# Antibody Fv variants against a carboxymuconolactone decarboxylase family protein

The target was a carboxymuconolactone decarboxylase family protein from Actinomycetes.

Target sequence: MGAVPLSKRDRSLATVSALLAMGNIDQLNFHLPFARDNGVTEQELIETITHLAFYTGWPKAMSAMTVAKNAFTTEEN

Starting Fv, numbered sequentially along each chain: VH: QVQLVQSGAEVKKPGASVKVSCKASGFTFTNWFVHWVRQAPGQGLEWMGYIILNNGFTKYNEKFKGKATMTSDTSASTAYMELSSLRSDDTAVYYCARGRKSFTAFEYWGQGTTVTVSS VL: DIVMTQSPSTLSASVGDRVTITCKASQSIDDYLAWYQQKPGKAPKLLISDASTLQSGVPSRFSGSGSGTEFTLTISSLQPDDFATYFCQQIETEELTFGQGTKLEIK

The two are predicted to dock like this:
Amino acid sequence: MGAVPLSKRDRSLATVSALLAMGNIDQLNFHLPFARDNGVTEQELIETITHLAFYTGWPKAMSAMTVAKNAFTTEEN
Amino acid sequence: QVQLVQSGAEVKKPGASVKVSCKASGFTFTNWFVHWVRQAPGQGLEWMGYIILNNGFTKYNEKFKGKATMTSDTSASTAYMELSSLRSDDTAVYYCARGRKSFTAFEYWGQGTTVTVSS
Amino acid sequence: DIVMTQSPSTLSASVGDRVTITCKASQSIDDYLAWYQQKPGKAPKLLISDASTLQSGVPSRFSGSGSGTEFTLTISSLQPDDFATYFCQQIETEELTFGQGTKLEIK
Repeated sequence: MGAVPLSKRDRSLATVSALLAMGNIDQLNFHLPFARDNGVTEQELIETITHLAFYTGWPKAMSAMTVAKNAFTTEEN
Repeated sequence: QVQLVQSGAEVKKPGASVKVSCKASGFTFTNWFVHWVRQAPGQGLEWMGYIILNNGFTKYNEKFKGKATMTSDTSASTAYMELSSLRSDDTAVYYCARGRKSFTAFEYWGQGTTVTVSS
Repeated sequence: DIVMTQSPSTLSASVGDRVTITCKASQSIDDYLAWYQQKPGKAPKLLISDASTLQSGVPSRFSGSGSGTEFTLTISSLQPDDFATYFCQQIETEELTFGQGTKLEIK
């Protein structure tokens, strides 16, 4: 096997994109924070949602943006 | 100081319900997952589900759908879990737990709430 | 669901022994594995996250290794305080699962 496996980052980005496209917005409550934990930046995730709006439609993209906004509030000790 | 403090032990009869609380302190209440974990006497740990405190979104382990209901009160910084239609095999210690960040290993645990169901 | 299987279920050992506990996942979980220690009447305590990252305040005699489907917790020189039950946990999916536990007893 000569292929390099997808990194945690790349797998999470692919997963978020698929969930957005399928309209599985509830699962983004888990997968957006998980993608950030795996090294996709908040800015990258917001840009992914915006980029994909042309393909998924703006209602799905707006719903995903609401979940992202909620997930990306900084947690304090 | 980060803490999760749970409500006290409960003794209930079969058919009753019980509501366990988990008060968080030392964190921002928003944007974090509170998990519930069950441990029956002499048994291992079972994950029951989680709630995201700021928006109330829940995910349940399928085994506990219909038995457990998780809610939150943002103003009280408190998560709740209600168990309905109690049976003797619901006797267990119930923990709340969370990670340091979004969805990470459970660094913080409540002290546990013992629920005893007996006739 | 990802099934986590620990072995052995019970382990008897003496102070000073090197002990290993194994956790096997039914499918790859990369390094999304945690180890917990639990003493009677107490909540579990996180020892290791991400398969091998030792948590603050945990003695260096504890170490974790593995990735994919097979993981090991090692205690290099067992101390009296280490007699407890140990659990692994996968956090690769949003439906979390624990191993069944390994009870470490004094021999």

All structures and binding effects here were computed and would need confirming by experiment.

## VH and VL around target Asp26 to Asp37

Round 1 tested VH F57N, replacing a ring that lay against target Asp26 and Asn29. The change was predicted to hurt binding and was dropped. The variant could not be placed reliably, but asparagine probably offered too little surface to replace the ring.

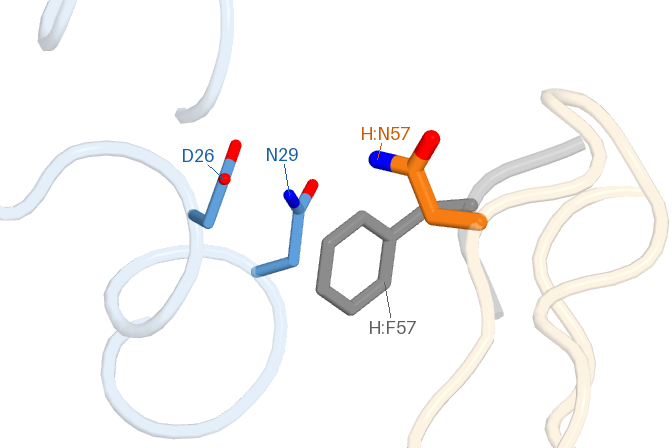
VH F57N, with the old side chain in gray, the new one in orange, and target Asp26 and Asn29 in blue. Each close-up shows one of several predicted models, with close polar atoms joined by dashes; the description keeps to bonds found in a majority of the models.

Round 2 combined VH F33H and VL E94K, where the original residues touched target Pro33 and Phe30, respectively. Set against the starting design, the variant was inferior in modelled binding. No dependable structure emerged, and the effect of the more polar ring could not be separated from that of the charge reversal.

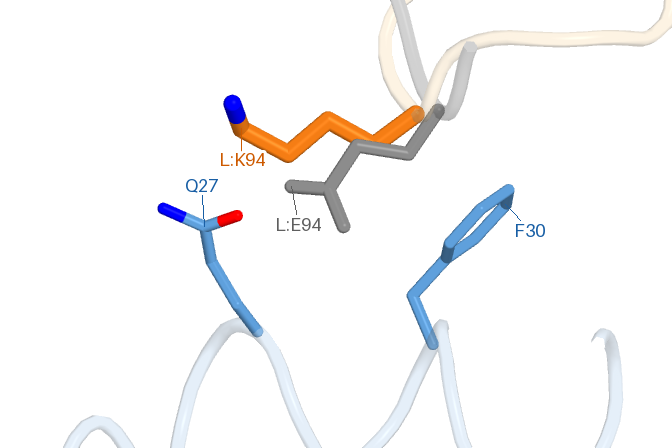
VL E94K with target Gln27 and Phe30.

Round 3 turned to VH F57I and VH S102H. VH Phe57 covered target Asp26 and Asn29, while VH Ser102 touched target Pro33 and hydrogen-bonded to Arg36. The pair hurt predicted binding severely and was discarded. Its placement was uncertain; lost aromatic packing, crowding by histidine, or both could have contributed.

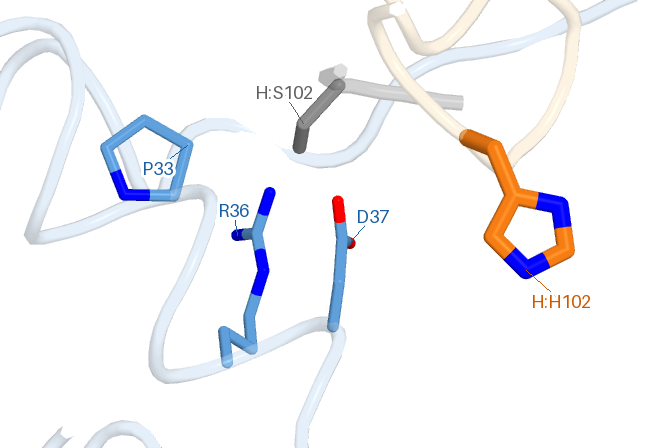
VH S102H laid onto the earlier design's pose, with target Pro33, Arg36 and Asp37.

In round 4, VH F33G removed the side chain resting on target Pro33. The change was about neutral for computed binding, so the starting design stayed. Glycine made no lasting contact, but VH Phe103 now reached target Pro33, possibly compensating.

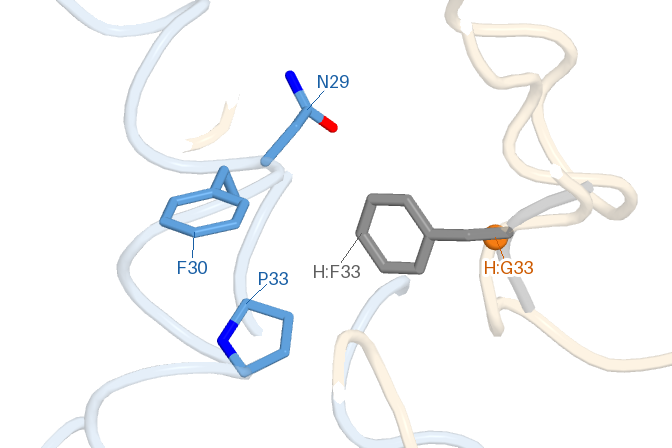
VH F33G with target Asn29, Phe30 and Pro33.

Round 5 tried VH F103P in CDR-H3, where phenylalanine touched target Phe30 and its backbone hydrogen-bonded to target Asp37. Predicted binding was superior to that of the start, and the mutation was carried forward. Proline nestled against target Phe30, Pro33 and Phe34, suggesting that a compact ring suited this hydrophobic helix face. VH Tyr50 also reached target Phe30, and the VH Lys101 backbone replaced VH Ser102 in bonding to target Arg36.

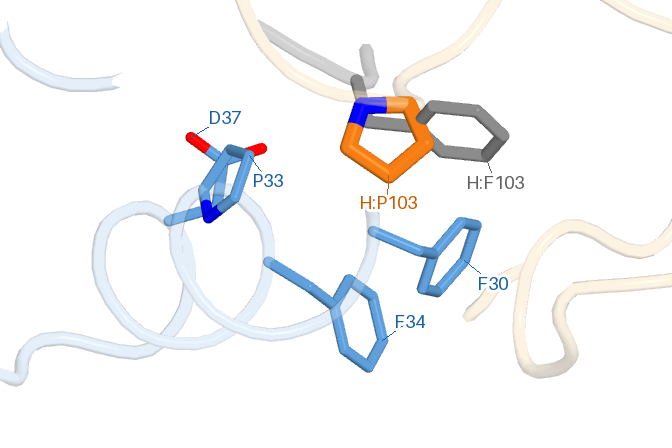
VH F103P with target Phe30, Pro33, Phe34 and Asp37.

Round 6 concerned VH F57Y and VL E94L. VH Phe57 lay against target Asp26 and Asn29; VL Glu94 now contacted target Phe30 and hydrogen-bonded to Gln27 and His31. Together the mutations greatly weakened modelled binding, and neither was kept. Without a trustworthy structure, the added hydroxyl and the removed carboxylate both remained possible causes.

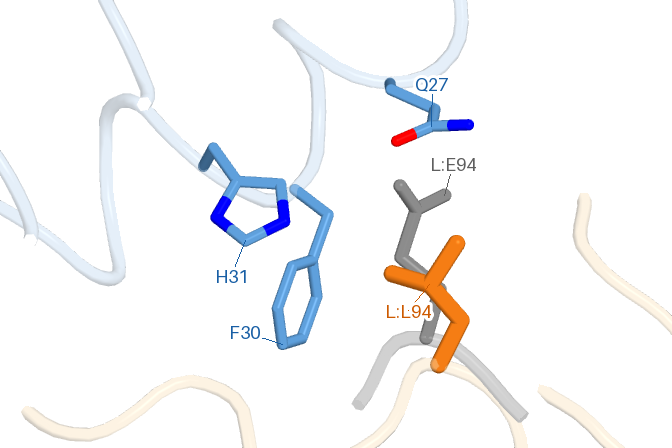
VL E94L with target Gln27, Phe30 and His31.

## The VL loops near target Lys8 and Asp37

Round 7 paired VL D50W with VL E92L. VL Asp50 had no stable target contact, and VL Glu92 only grazed target Phe30 and Phe34. The change helped predicted binding, and both mutations were retained. Tryptophan leaned on target Asp37, while leucine just brushed target Phe34. The Fv shifted, giving VH Phe29, Thr30 and Trp32 hydrogen bonds to target Glu75, Arg36 and Thr73, respectively, while VH Asn31 and Lys101 lost theirs. Added packing or less negative charge near target Asp37 may have helped, but neither mutation was tested alone.

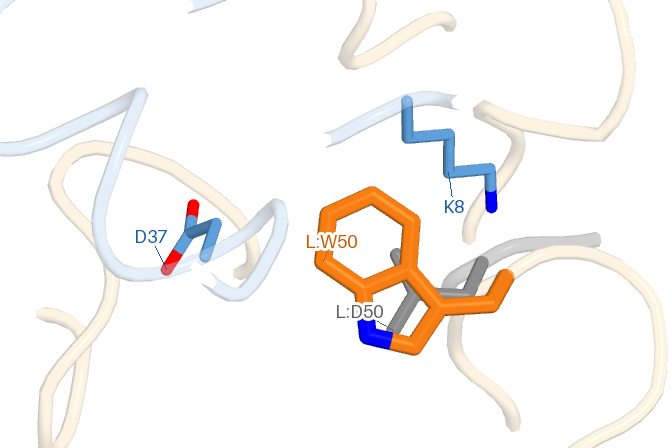
VL D50W with target Lys8 and Asp37.

In round 8, VL D31Y replaced the aspartate that formed a salt bridge with target Lys8. Against the best design so far, computed binding was far inferior, and aspartate stayed. Tyrosine found no steady partner, and VH Ser77 lost a hydrogen bond to target Asn77. The missing charge pair was the likeliest cause.

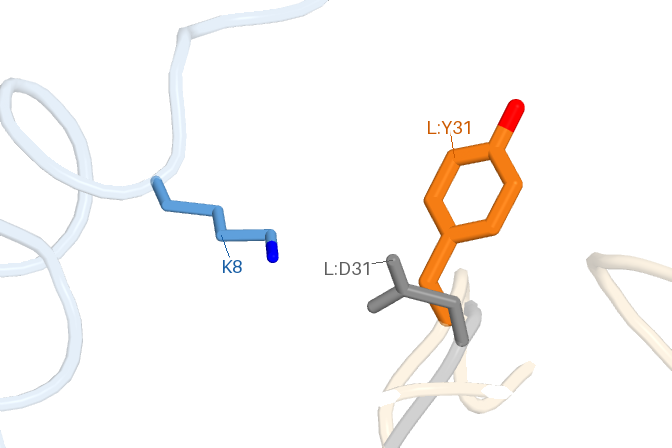
VL D31Y with target Lys8.

## The VH loops at the target's C-terminal tail

The subject of round 9 was VH W32Y. The tryptophan contacted target Thr73 and Glu75 and hydrogen-bonded to the Thr73 backbone. The mutation hurt predicted binding and was set aside. Tyrosine held no consistent contact, and the hydrogen bonds from VH Phe29, Thr30 and Ser77 disappeared. The larger indole probably helped position the tail.

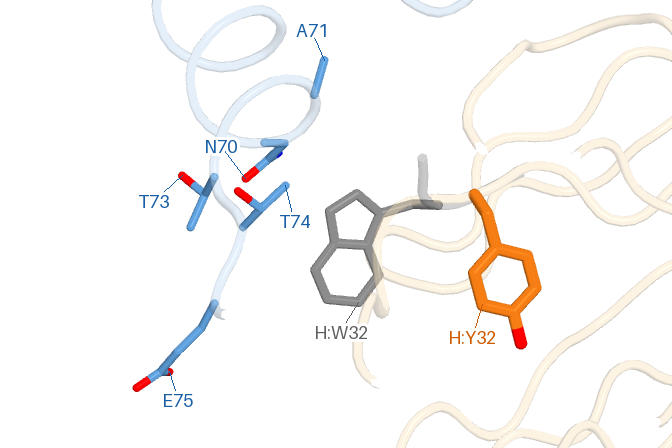
VH W32Y with target Asn70, Ala71, Thr73, Thr74 and Glu75.

Round 10 introduced VH L53R at a leucine that scarcely reached target Glu75. The change helped modelled binding and joined the best design so far. Arginine formed a salt bridge with that glutamate, so its length and positive charge were the likely advantages. VH Phe27 and Thr28 also settled against target Asn77 and Glu76, although VH Tyr50 left target Phe30.

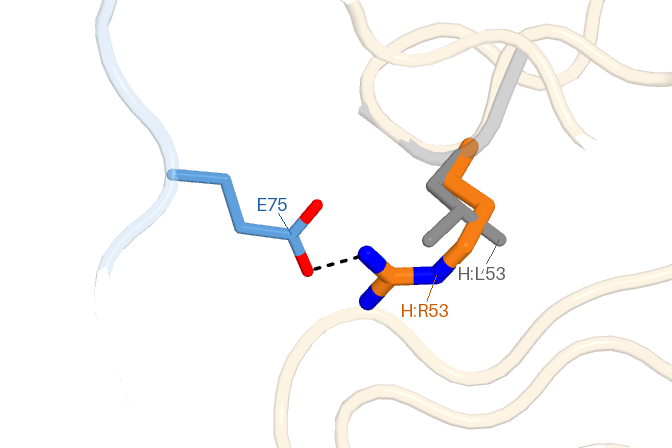
VH L53R with target Glu75.

## The target's Phe30 patch and its surroundings

Round 11 examined VH F33I, at a ring that by then spanned target Phe30 and Pro33. The variant's predicted binding was far inferior to that of the best design so far. Isoleucine reached only target Phe30, while VH Phe27 and Asn54 lost contacts with target Asn77 and Asn70. Since glycine had been tolerated earlier, the ring may have mattered more in the shifted interface, or isoleucine's branched shape may have fitted poorly.

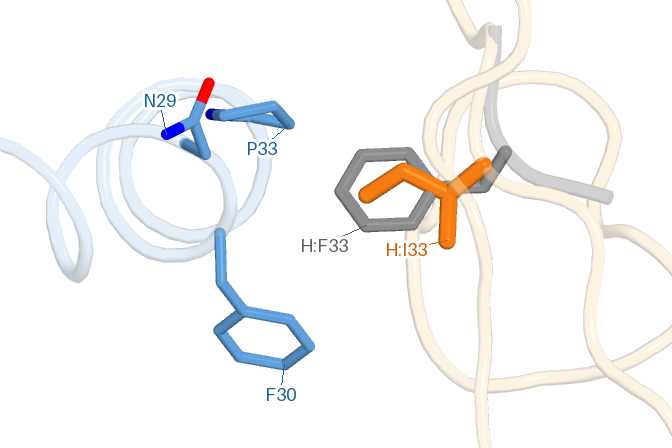
VH F33I with target Asn29, Phe30 and Pro33.

Round 12 moved to VL I91V, shortening a side chain that skimmed target Phe34. It left computed binding about unchanged and was not adopted. Valine made the same marginal contact, which probably explained the tolerance. Elsewhere, VH Thr30 gained contacts as VH Phe27 and Thr28 lost some.

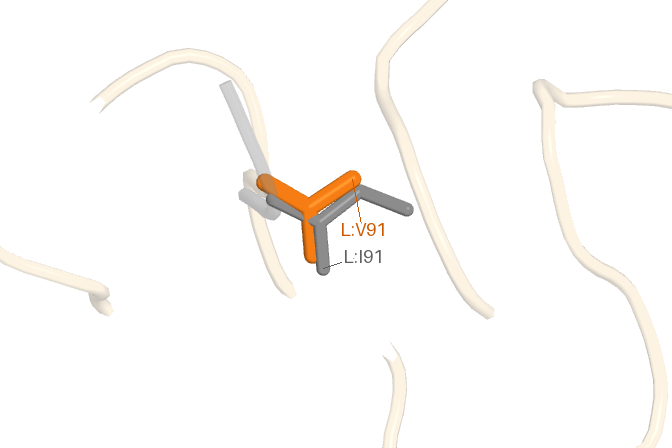
VL I91V, with no target residue close enough to be drawn.

In round 13, VH I52Y enlarged a residue that sat against target Asn29. The change was predicted to hurt binding badly and was dropped. Tyrosine still met that asparagine, but VH Phe27 and Thr28 lost their hold on target Asn77 and Glu76. The extra bulk may have disturbed the neighboring CDR-H1 loop.

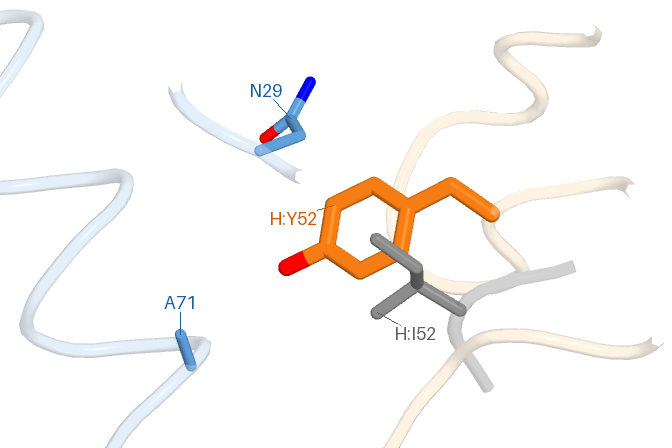
VH I52Y with target Asn29 and Ala71.

Round 14 tested VH F29L, at a residue joined to target Glu75 by a hydrogen bond between backbones. Modelled binding was essentially indistinguishable from that of the best design so far, which stayed in place. Leucine kept the bond, consistent with an interaction that did not require the ring.

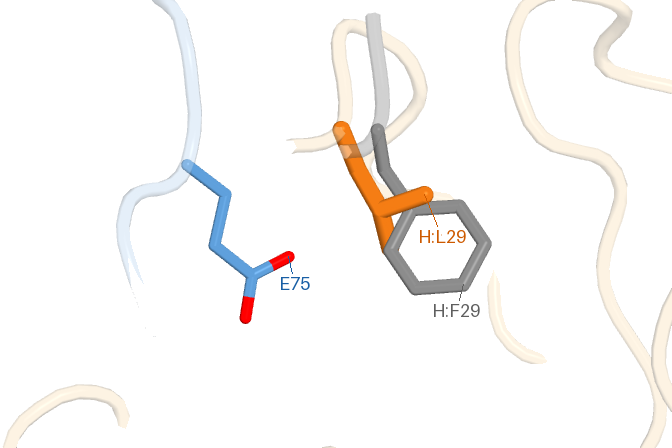
VH F29L with target Glu75.

Round 15 took up VL E94V, where glutamate rested against target Phe30. It weakened predicted binding and was not kept. Valine preserved that contact, so local packing did not explain the result. An indirect effect was possible, as VH Phe27 and Thr28 lost packing along the target's tail.

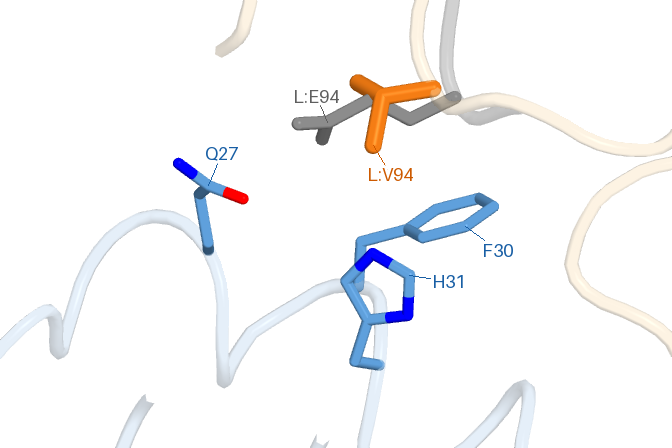
VL E94V with target Gln27, Phe30 and His31.

In round 16, VH F33Q replaced the ring on target Phe30 and Pro33 with a flexible amide. The change hurt computed binding, and phenylalanine stayed. Glutamine only brushed target Asn29, Phe30 and Pro33, and VH Phe27 lost packing on the tail. Given the earlier neutral glycine result, this again suggested that the ring's value depended on the surrounding interface.

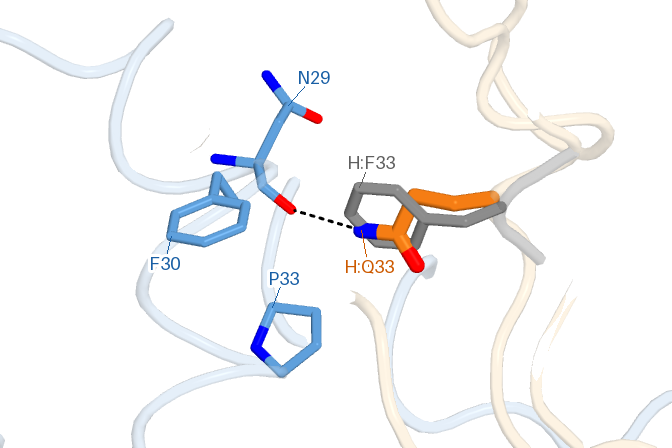
VH F33Q with target Asn29, Phe30 and Pro33.

## The whole interface

The best design overall came from round 10 and carried VH L53R, VH F103P, VL D50W and VL E92L. Its predicted binding was far better than that of the start, and its interface was modelled with confidence.

Final Fv: VH: QVQLVQSGAEVKKPGASVKVSCKASGFTFTNWFVHWVRQAPGQGLEWMGYIIRNNGFTKYNEKFKGKATMTSDTSASTAYMELSSLRSDDTAVYYCARGRKSPTAFEYWGQGTTVTVSS VL: DIVMTQSPSTLSASVGDRVTITCKASQSIDDYLAWYQQKPGKAPKLLISWASTLQSGVPSRFSGSGSGTEFTLTISSLQPDDFATYFCQQILTEELTFGQGTKLEIK

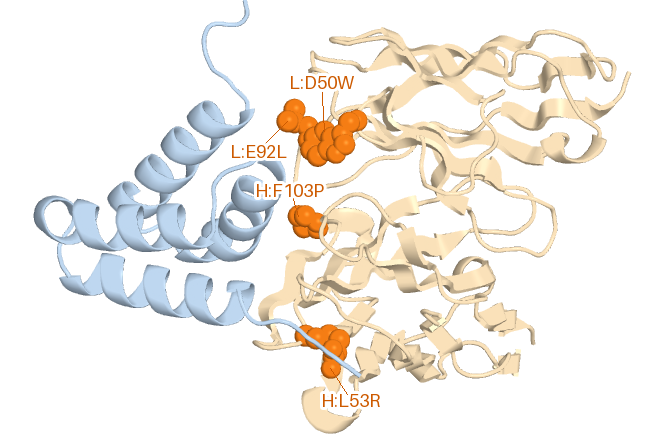
The whole final complex, with the target in pale blue, the Fv in pale orange, and side chains that differ from the start as orange spheres.

On the target's hydrophobic Phe30, Pro33 and Phe34 patch, the predictions favored a compact proline at VH 103 and, in the final arrangement, phenylalanine at VH 33. Beside it, they favored nonpolar VH Ile52 and Phe57 against target Asn29. VL Trp50 covered target Asp37, though its benefit was seen only together with VL Leu92.

Around this center, the predictions favored complementary charges: VL Asp31 opposite target Lys8, and VH Arg53 opposite target Glu75. The salt bridges from VL Asp30 to target Arg11 and from VH Arg98 to target Glu75 fitted that pattern but were never varied. The target's tail was held by the indole of VH Trp32 and by CDR-H1 backbone hydrogen bonds.

Conservative hydrophobic swaps were tolerated at VH 29 and VL 91. The predictions argued against tyrosine at VL 31, VH 32 or VH 52, isoleucine or glutamine at VH 33, asparagine at VH 57, and valine in place of VL Glu94.